Side-chain replacements in a minibinder against an isochorismatase-family hydrolase

The target's only cysteine lies on a β-strand, where a binder can meet both its backbone and its side chain. The target is the C-terminal portion of an isochorismatase/nicotinamidase-family hydrolase from Bacilli, and the binder is a 69-residue miniprotein.

Target sequence: MRIKLQNANGGAFYGTDLDLQLRRRGIETIVLCGISTNIGVESTARDAFEHNYHQIFIEDAMTASTAIEHQHSLQYIFPRMGQVMSTASFLKKK

Starting binder: MRRLARMLRRIARRIARKARRGEAKHLRNVVIITDLGQVAYIDENGNQRFYDTLEEFLADMEAEDAAEQ

Co-folded model of the target and the binder:
Amino acid sequence: MRIKLQNANGGAFYGTDLDLQLRRRGIETIVLCGISTNIGVESTARDAFEHNYHQIFIEDAMTASTAIEHQHSLQYIFPRMGQVMSTASFLKKK
Amino acid sequence: MRRLARMLRRIARRIARKARRGEAKHLRNVVIITDLGQVAYIDENGNQRFYDTLEEFLADMEAEDAAEQ
């Protein structure tokens, strides 16, 4: 067995036991943050969507190399997969 | 709920700092927070870490940030 140190361009689910860990804990909703919006975060979002997680994307807790790349994910991709909100909006909801 | 909201602000500030420093190899620093307050974190090397609380996650991140000097 060789040691894999990287999931280089994949999201959080690829090649990991994350889905099993979340399901064993009864998790149905996840909040996504991180870097980069259009790469690692978007890959994670697509996998989570295929696994039927409800998703909340915190737009000001993400960044990408350019504003255009960041906005593309937020405007065209994430709304298909969950709810996009700011930290301020998230704070006010509950 | 208030605890989650305050912790999101700290995460957002950390992400803004990394963006300003131009740390391209951190393009895979993905943070997943569960509705029970647990954190799955994928570091820059693709290694997954799992934390029972946001407090544990943030403490680890702050220690990591201090060591980067």
């Amino acid at each position: 067995m060789r040691i894999k140190l990287q999931n280089a361009n994949g999201g959080a689910f690829y090649g990991t036991d994350l889905d099993l860990q979340l399901r064993r804990r009864g998790i149905e909703t996840i909040v996504l943050c991180g870097i980069s919006t259009n790469i690692g975060v978007e890959s994670t979002a697509r996998d989570a969507f295929e696994h039927n997680y409800h998703q909340i994307f915190i737009e000001d807790a993400m960044t990408a190399s350019t504003a255009i790349e960041h906005q593309h994910s937020l405007q065209y991709i994430f709304p298909r997969m969950g709810q996009v909100m700011s930290t301020a909006s998230f704070l006010k909801k509950k | 709920m208030r605890r989650l909201a305050r912790m999101l602000r700290r995460i957002a500030r950390r992400i803004a700092r990394k963006a300003r420093r131009g740390e391209a190899k951190h393009l895979r620093n993905v943070v997943i927070i569960t509705d029970l307050g647990q954190v799955a974190y994928i570091d820059e090397n693709g290694n997954q870490r799992f934390y029972d609380t946001l407090e544990e996650f943030l403490a680890d991140m702050e220690a990591e940030d201090a060591a980067e000097q």

In the starting model, the binder's first strand pairs with the target strand bearing Cys33, while its first helix runs from target Phe90 to the loop around Ala61. All structures and effects described here come from computation, and none from experiment. Replacements always refer to the binder, and each variant is compared with the parent sequence, the best design up to that point.

(1) Together, p.Ile33Met and p.Gln48His appear in the model to have no real effect on binding. In the first strand, Met33 keeps the backbone hydrogen bond to target Val31 and adds side-chain contact with it. In the third, His48 still rests on target Leu18 but loses the hydrogen bond to Thr16. Both changes may be minor, or they may cancel. The parent sequence is retained.

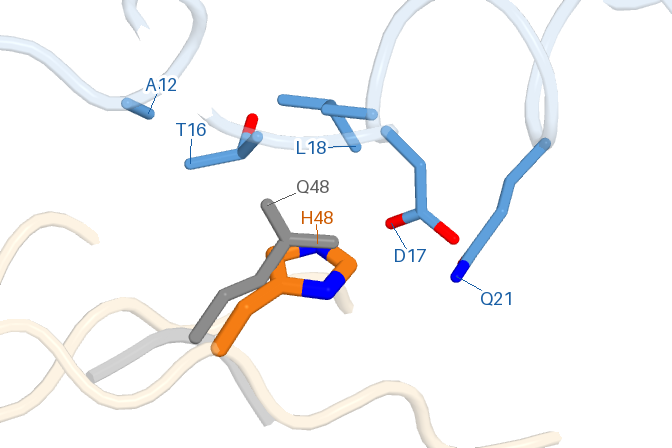
The p.Gln48His site near target Thr16 and Leu18, with the old side chain gray, the new one orange and target residues blue. Dashes in these pictures mark polar contacts in a single prediction; the text follows the consensus of the predictions, so the two can differ.

(2) With p.Leu27Pro, the binder is predicted to be about as tight as the parent sequence, which stands. This loop residue trades a backbone hydrogen bond with target Ser36 for one with Gly40, while binder Val30 loses contact with target Thr44. Proline has no amide hydrogen to donate, but its carbonyl can still accept a bond.

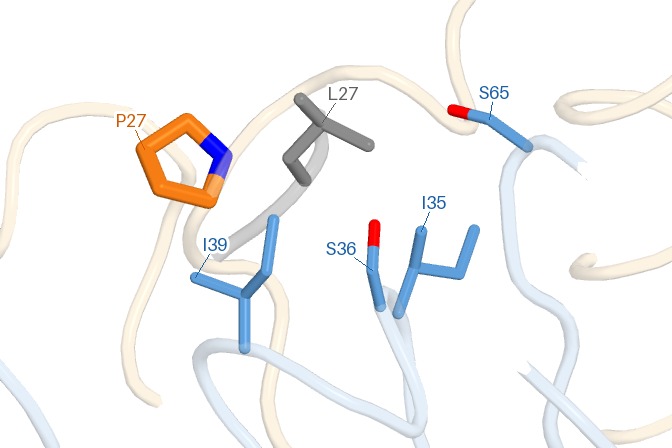
The p.Leu27Pro site beside target Ile35, Ser36 and Ile39.

(3) After p.Asn47Asp, the binder shows parity in computed affinity, and the replacement is set aside. Neither side chain at this third-strand position makes lasting contact with the target, which probably explains why the added charge matters little. Binder Arg28 stops packing against target Ala8, at no evident cost.

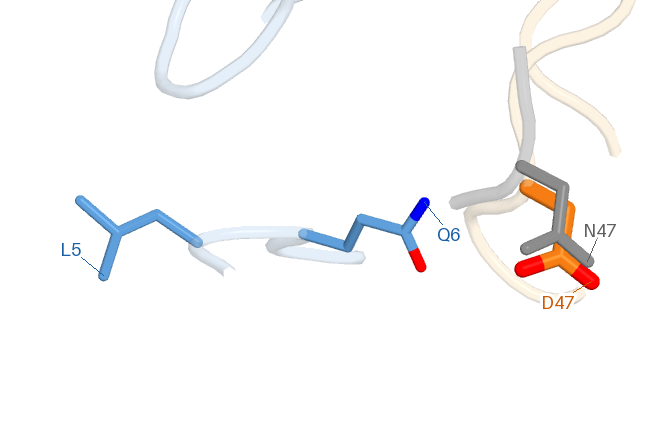
The p.Asn47Asp site, with target Leu5 and Gln6.

(4) In silico, p.Asn29His should not appreciably alter affinity. This first-strand residue bonds to target Ile35 through the backbone, which histidine supplies as readily as asparagine. New contacts of binder Arg28 with target Gly40, and of binder Val30 with target Ala12, bring no clear benefit. The parent sequence is unchanged.

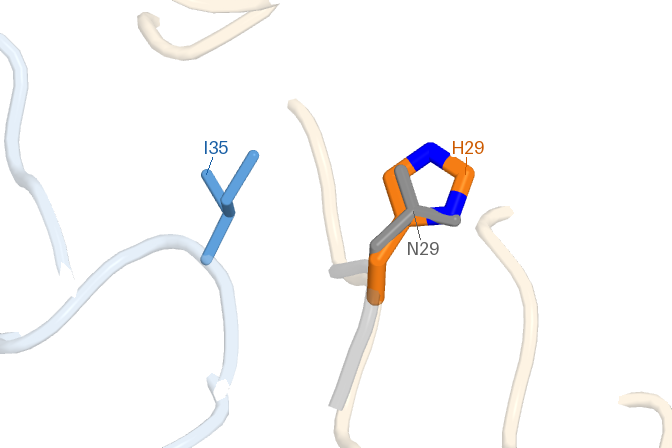
The p.Asn29His site next to target Ile35.

(5) The pair p.Lys25Glu and p.Val30Ile leaves the binder stronger in prediction, and both are carried forward. In the first strand, Val30 lay against target Gly40, Val41 and Thr44, whereas Ile30 meets Gly11, Ala12 and Gly40. Binder Ile32 meanwhile loses target Leu32 and Thr44. Loop residue Glu25 grazes target Ser65, where lysine had no steady contact. The longer isoleucine may better cover a surface of small residues, but the charge reversal could also contribute.

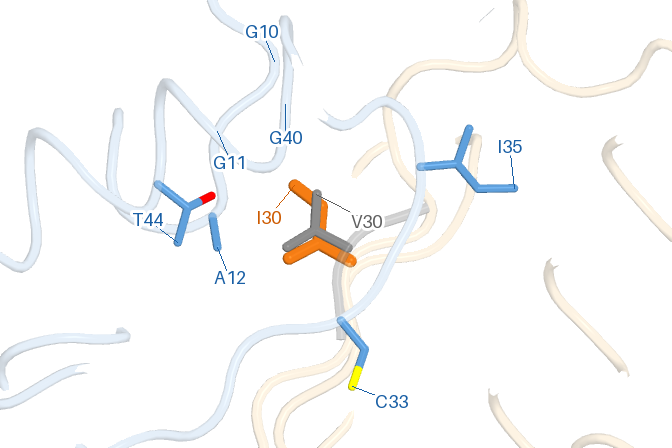
The p.Val30Ile site among target Gly11, Ala12, Gly40 and Thr44.

(6) Combined, p.Ile30Lys and p.Gln48Gly appear to leave predicted binding much as it was, and neither is kept. The binder, however, adopts a different pose. Lys30 leaves the target's Gly11, Ala12 and Gly40 for Thr29, Val31, Ile56 and Phe90, and Gly48 gives up glutamine's hydrogen bond to target Asp17 and its packing on Leu18. The result therefore does not show that lysine fits the original site.

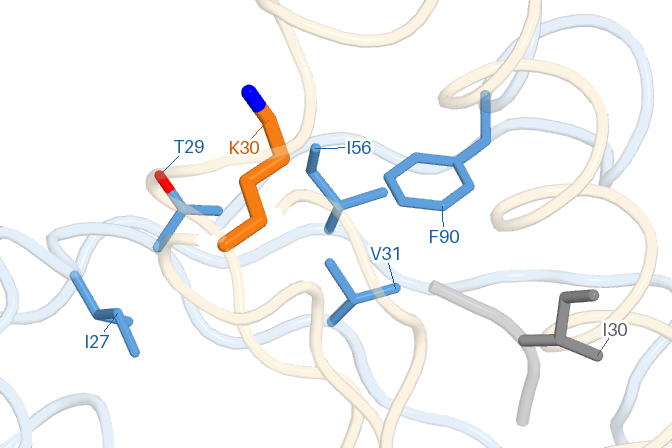
The p.Ile30Lys site near target Thr29, Val31, Ile56 and Phe90, with the old binder laid onto the new pose.

(7) When p.Met1Asp and p.Ala16Arg are evaluated, the modelled binder is tighter, and it becomes the parent sequence. Neither original residue has a steady target contact. Now the terminal Asp1 brushes target Leu91 and the helical Arg16 brushes target Asp60, while binder Gln48 loses target Leu18. Such light contacts explain little. Arginine may be attracted to Asp60, and aspartate may stabilize the start of the helix, but their effects cannot be separated.

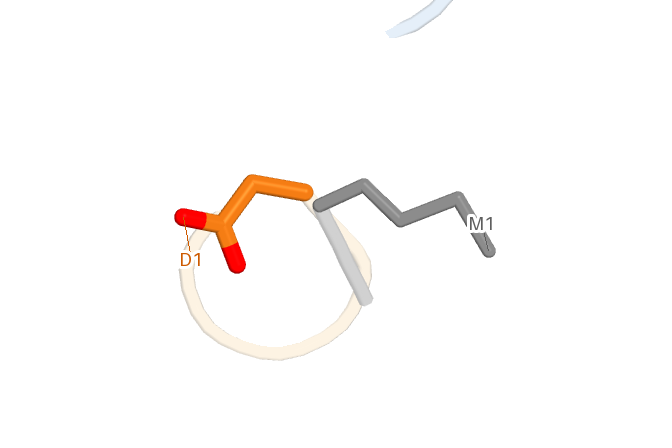
The p.Met1Asp site, with no target residue near enough to be drawn.

(8) After p.Lys18Leu and p.Phe50Met, expected affinity is level with that of the parent sequence, which is retained. On the helix, leucine packs against target Ile35 as lysine did, presumably replacing the hydrocarbon part of that side chain. In the third strand, Met50 only skims target Leu18 and Arg25, whereas phenylalanine rested on Arg25. Binder Asp35 gains a hydrogen bond to the backbone of target Thr29.

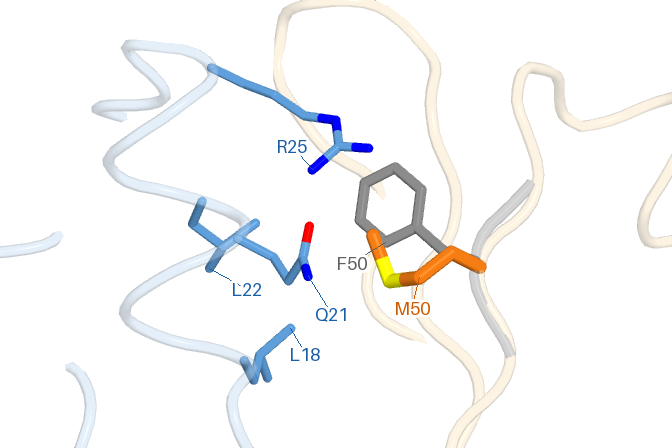
The p.Phe50Met site facing target Leu18, Gln21 and Arg25.

(9) According to the calculation, p.Ile30Val with p.Gln48Phe should lower affinity, so both are rejected. Val30 recovers target Thr44 but releases Gly11 and Ala12. Phe48 packs on target Thr16 and Leu18 but cannot make glutamine's hydrogen bonds to Thr16 and Asp17. Despite new packing elsewhere, binder Asp35 also loses its backbone pairing with target Thr29. The result is consistent with a preference for Ile30, without isolating it.

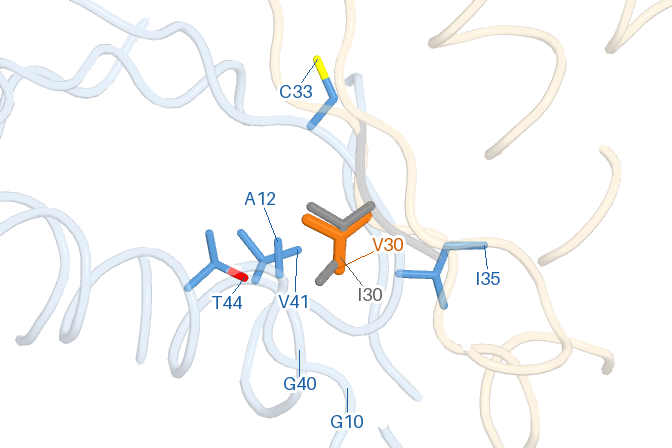
The p.Ile30Val site near target Ala12, Gly40 and Thr44.

(10) Introducing p.Ile15Lys and p.Glu44Arg leaves a binder predicted to be far weaker, and the variant is discarded. From the helix, Ile15 fits among target Gly34, Ile35, Ala61, Met62 and Thr63. Lysine hydrogen-bonds to the Met62 backbone but packs only on Met62 and Thr63. Loop position 44 has no steady contact in either form, so the likelier cause is a charged side chain in a largely nonpolar pocket.

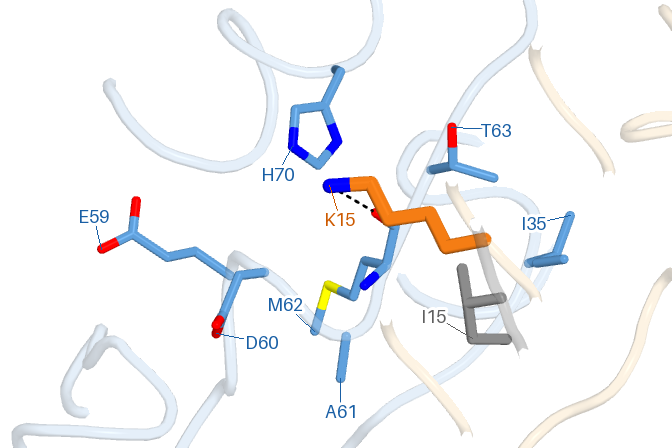
The p.Ile15Lys site beside target Ile35, Ala61, Met62 and Thr63.

(11) Jointly, p.Ile15Met and p.Ala40Pro appear to impair predicted binding severely, and are not adopted. The model yields no reliable pose, so new contacts cannot be assigned. Methionine may fit the pocket less well than branched isoleucine. Alternatively, proline may disrupt the binder's second strand, where Ala40 only lightly meets target Leu18.

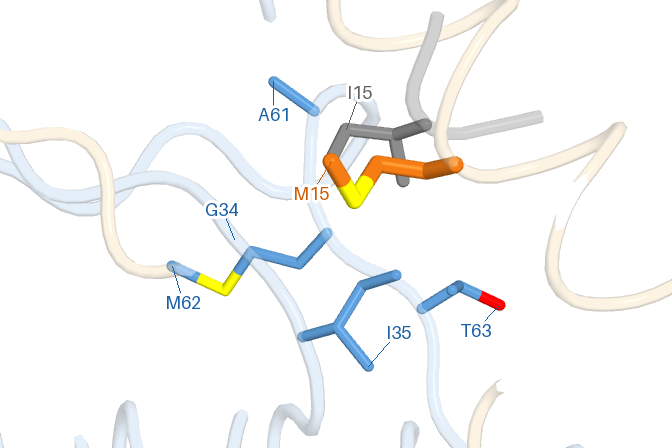
The p.Ile15Met site, with target Gly34, Ile35 and Ala61 to Thr63.

(12) With p.Ala19Ile, the modelled binder is looser than the parent sequence, which stands. Both side chains pack from the helix against target Thr63. Binder Leu4 loses target Phe90, although binder Gln48 regains target Leu18. The bulkier, β-branched residue may displace the helix or favor helical structure less than alanine does.

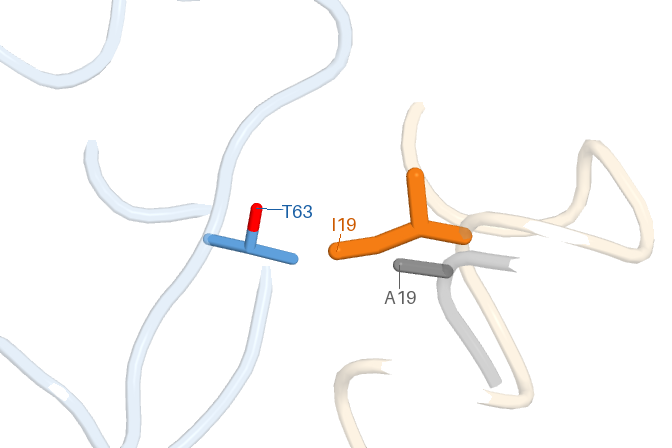
The p.Ala19Ile site against target Thr63.

(13) After p.Leu8Met and p.Leu27Ser, computed affinity is about the same, and neither is retained. Helical Met8 keeps target Thr87 and exchanges Phe90 for Ile58, remaining on nonpolar surface. Ser27, like leucine, makes only glancing contact with target Ile35 and Ser36, and also skims Gly40. Binder Ile15 gains target Cys33, while binder Leu4 loses target Phe90.

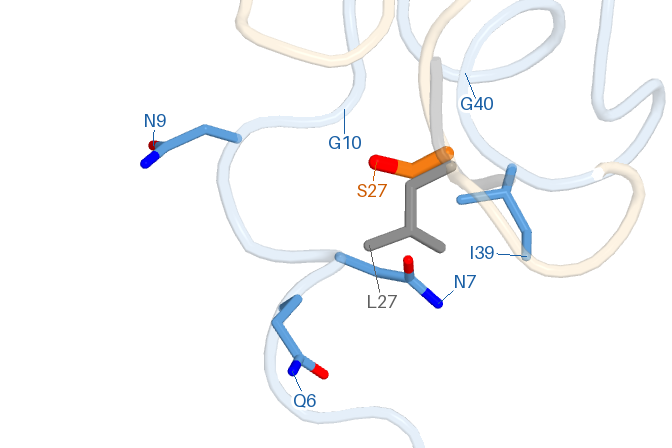
The p.Leu27Ser site near target Gly10, Ile39 and Gly40.

(14) In the model, p.Leu36Lys should raise affinity, and it enters the parent sequence. This loop residue still packs on target Ile27 and now hydrogen-bonds to the backbone of target Arg25. Neighboring binder Asp35 gains contact with target Ile27 and hydrogen bonds to the backbone of Glu28 and Thr29. Lysine probably suits the site because its hydrocarbon stem preserves packing while its amino group reaches a carbonyl at the end of a target helix.

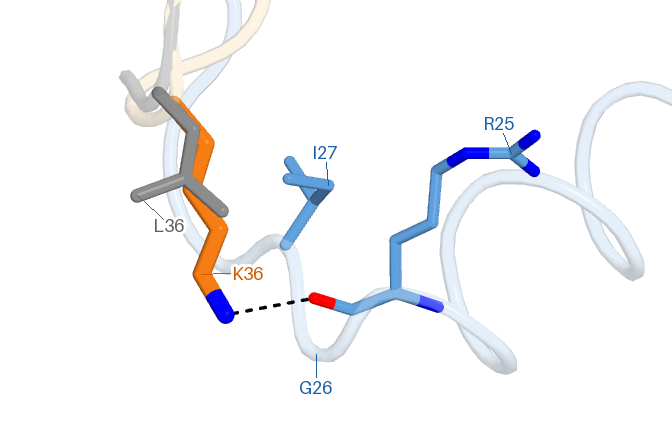
The p.Leu36Lys site beside target Arg25, Gly26 and Ile27.

(15) The combination of p.Ile15Ala and p.Thr34Asn leaves the binder much weaker in prediction, and is rejected. Alanine makes only faint contact with target Ile35 and Thr63, vacating most of the pocket. Other helix contacts rearrange, with binder Ile11 losing target Cys33. In the first strand, Asn34 packs on target Ile27 as threonine did, so the emptied pocket is the more plausible cause.

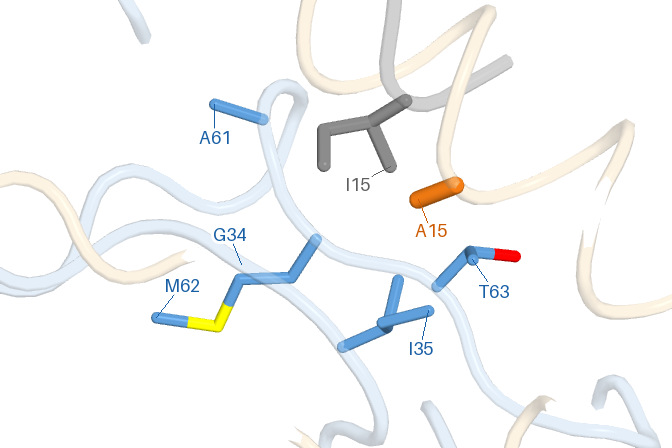
The p.Ile15Ala site among target Gly34, Ile35, Ala61, Met62 and Thr63.

(16) Applied to the parent sequence that now contains Lys36, p.Ala19Ile appears to impair computed binding greatly, and is again discarded. Contact with target Thr63 persists, and binder Asp1 gains target Lys94. These contacts do not explain the size of the loss, but its direction agrees with variant 12.

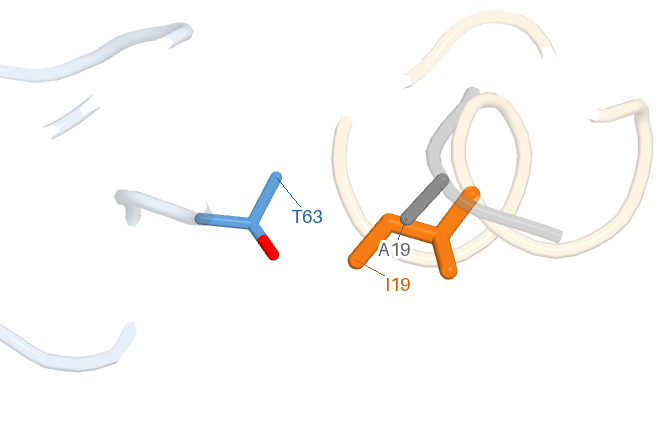
The p.Ala19Ile site and target Thr63, in the binder containing Lys36.

The best design overall is variant 14, which carries p.Met1Asp, p.Ala16Arg, p.Lys25Glu, p.Val30Ile and p.Leu36Lys. Its interface is confidently modelled, and it is predicted to bind far better than the starting binder.

Final binder: DRRLARMLRRIARRIRRKARRGEAEHLRNIVIITDKGQVAYIDENGNQRFYDTLEEFLADMEAEDAAEQ

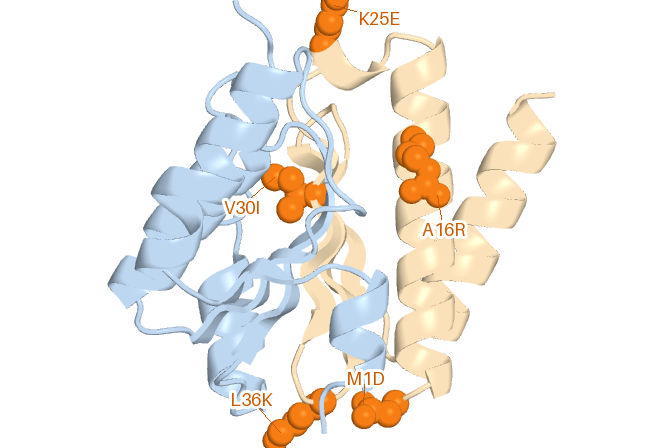
The final complex, with the target pale blue, the binder pale orange and side chains that differ from the start as orange spheres.

The predictions favor a binder that joins strand pairing to helix packing. Binder residues 29, 31, 33 and 35 pair with target Ile35, Cys33, Val31 and Thr29 through the backbone, and the side chains at 29 and 33 tolerate some change. On the helix, nonpolar residues at 4, 5 and 8 cover the target's Ile58, Phe90 and Leu91. Position 15 favors isoleucine in the pocket between target Ile35 and Ala61 to Thr63: every variant replacing it fares far worse, although each also carries a second replacement. Beside target Thr63, position 19 favors small alanine over isoleucine.

Lysine at 36, combining packing with a hydrogen bond, is the only gain traced to a single replacement. Ile30 with Glu25, and Asp1 with Arg16, are favored as pairs, while positions 27 and 47 are permissive. The models advise against charging or emptying the pocket at 15, adding bulk at 19, and probably placing proline within the second strand.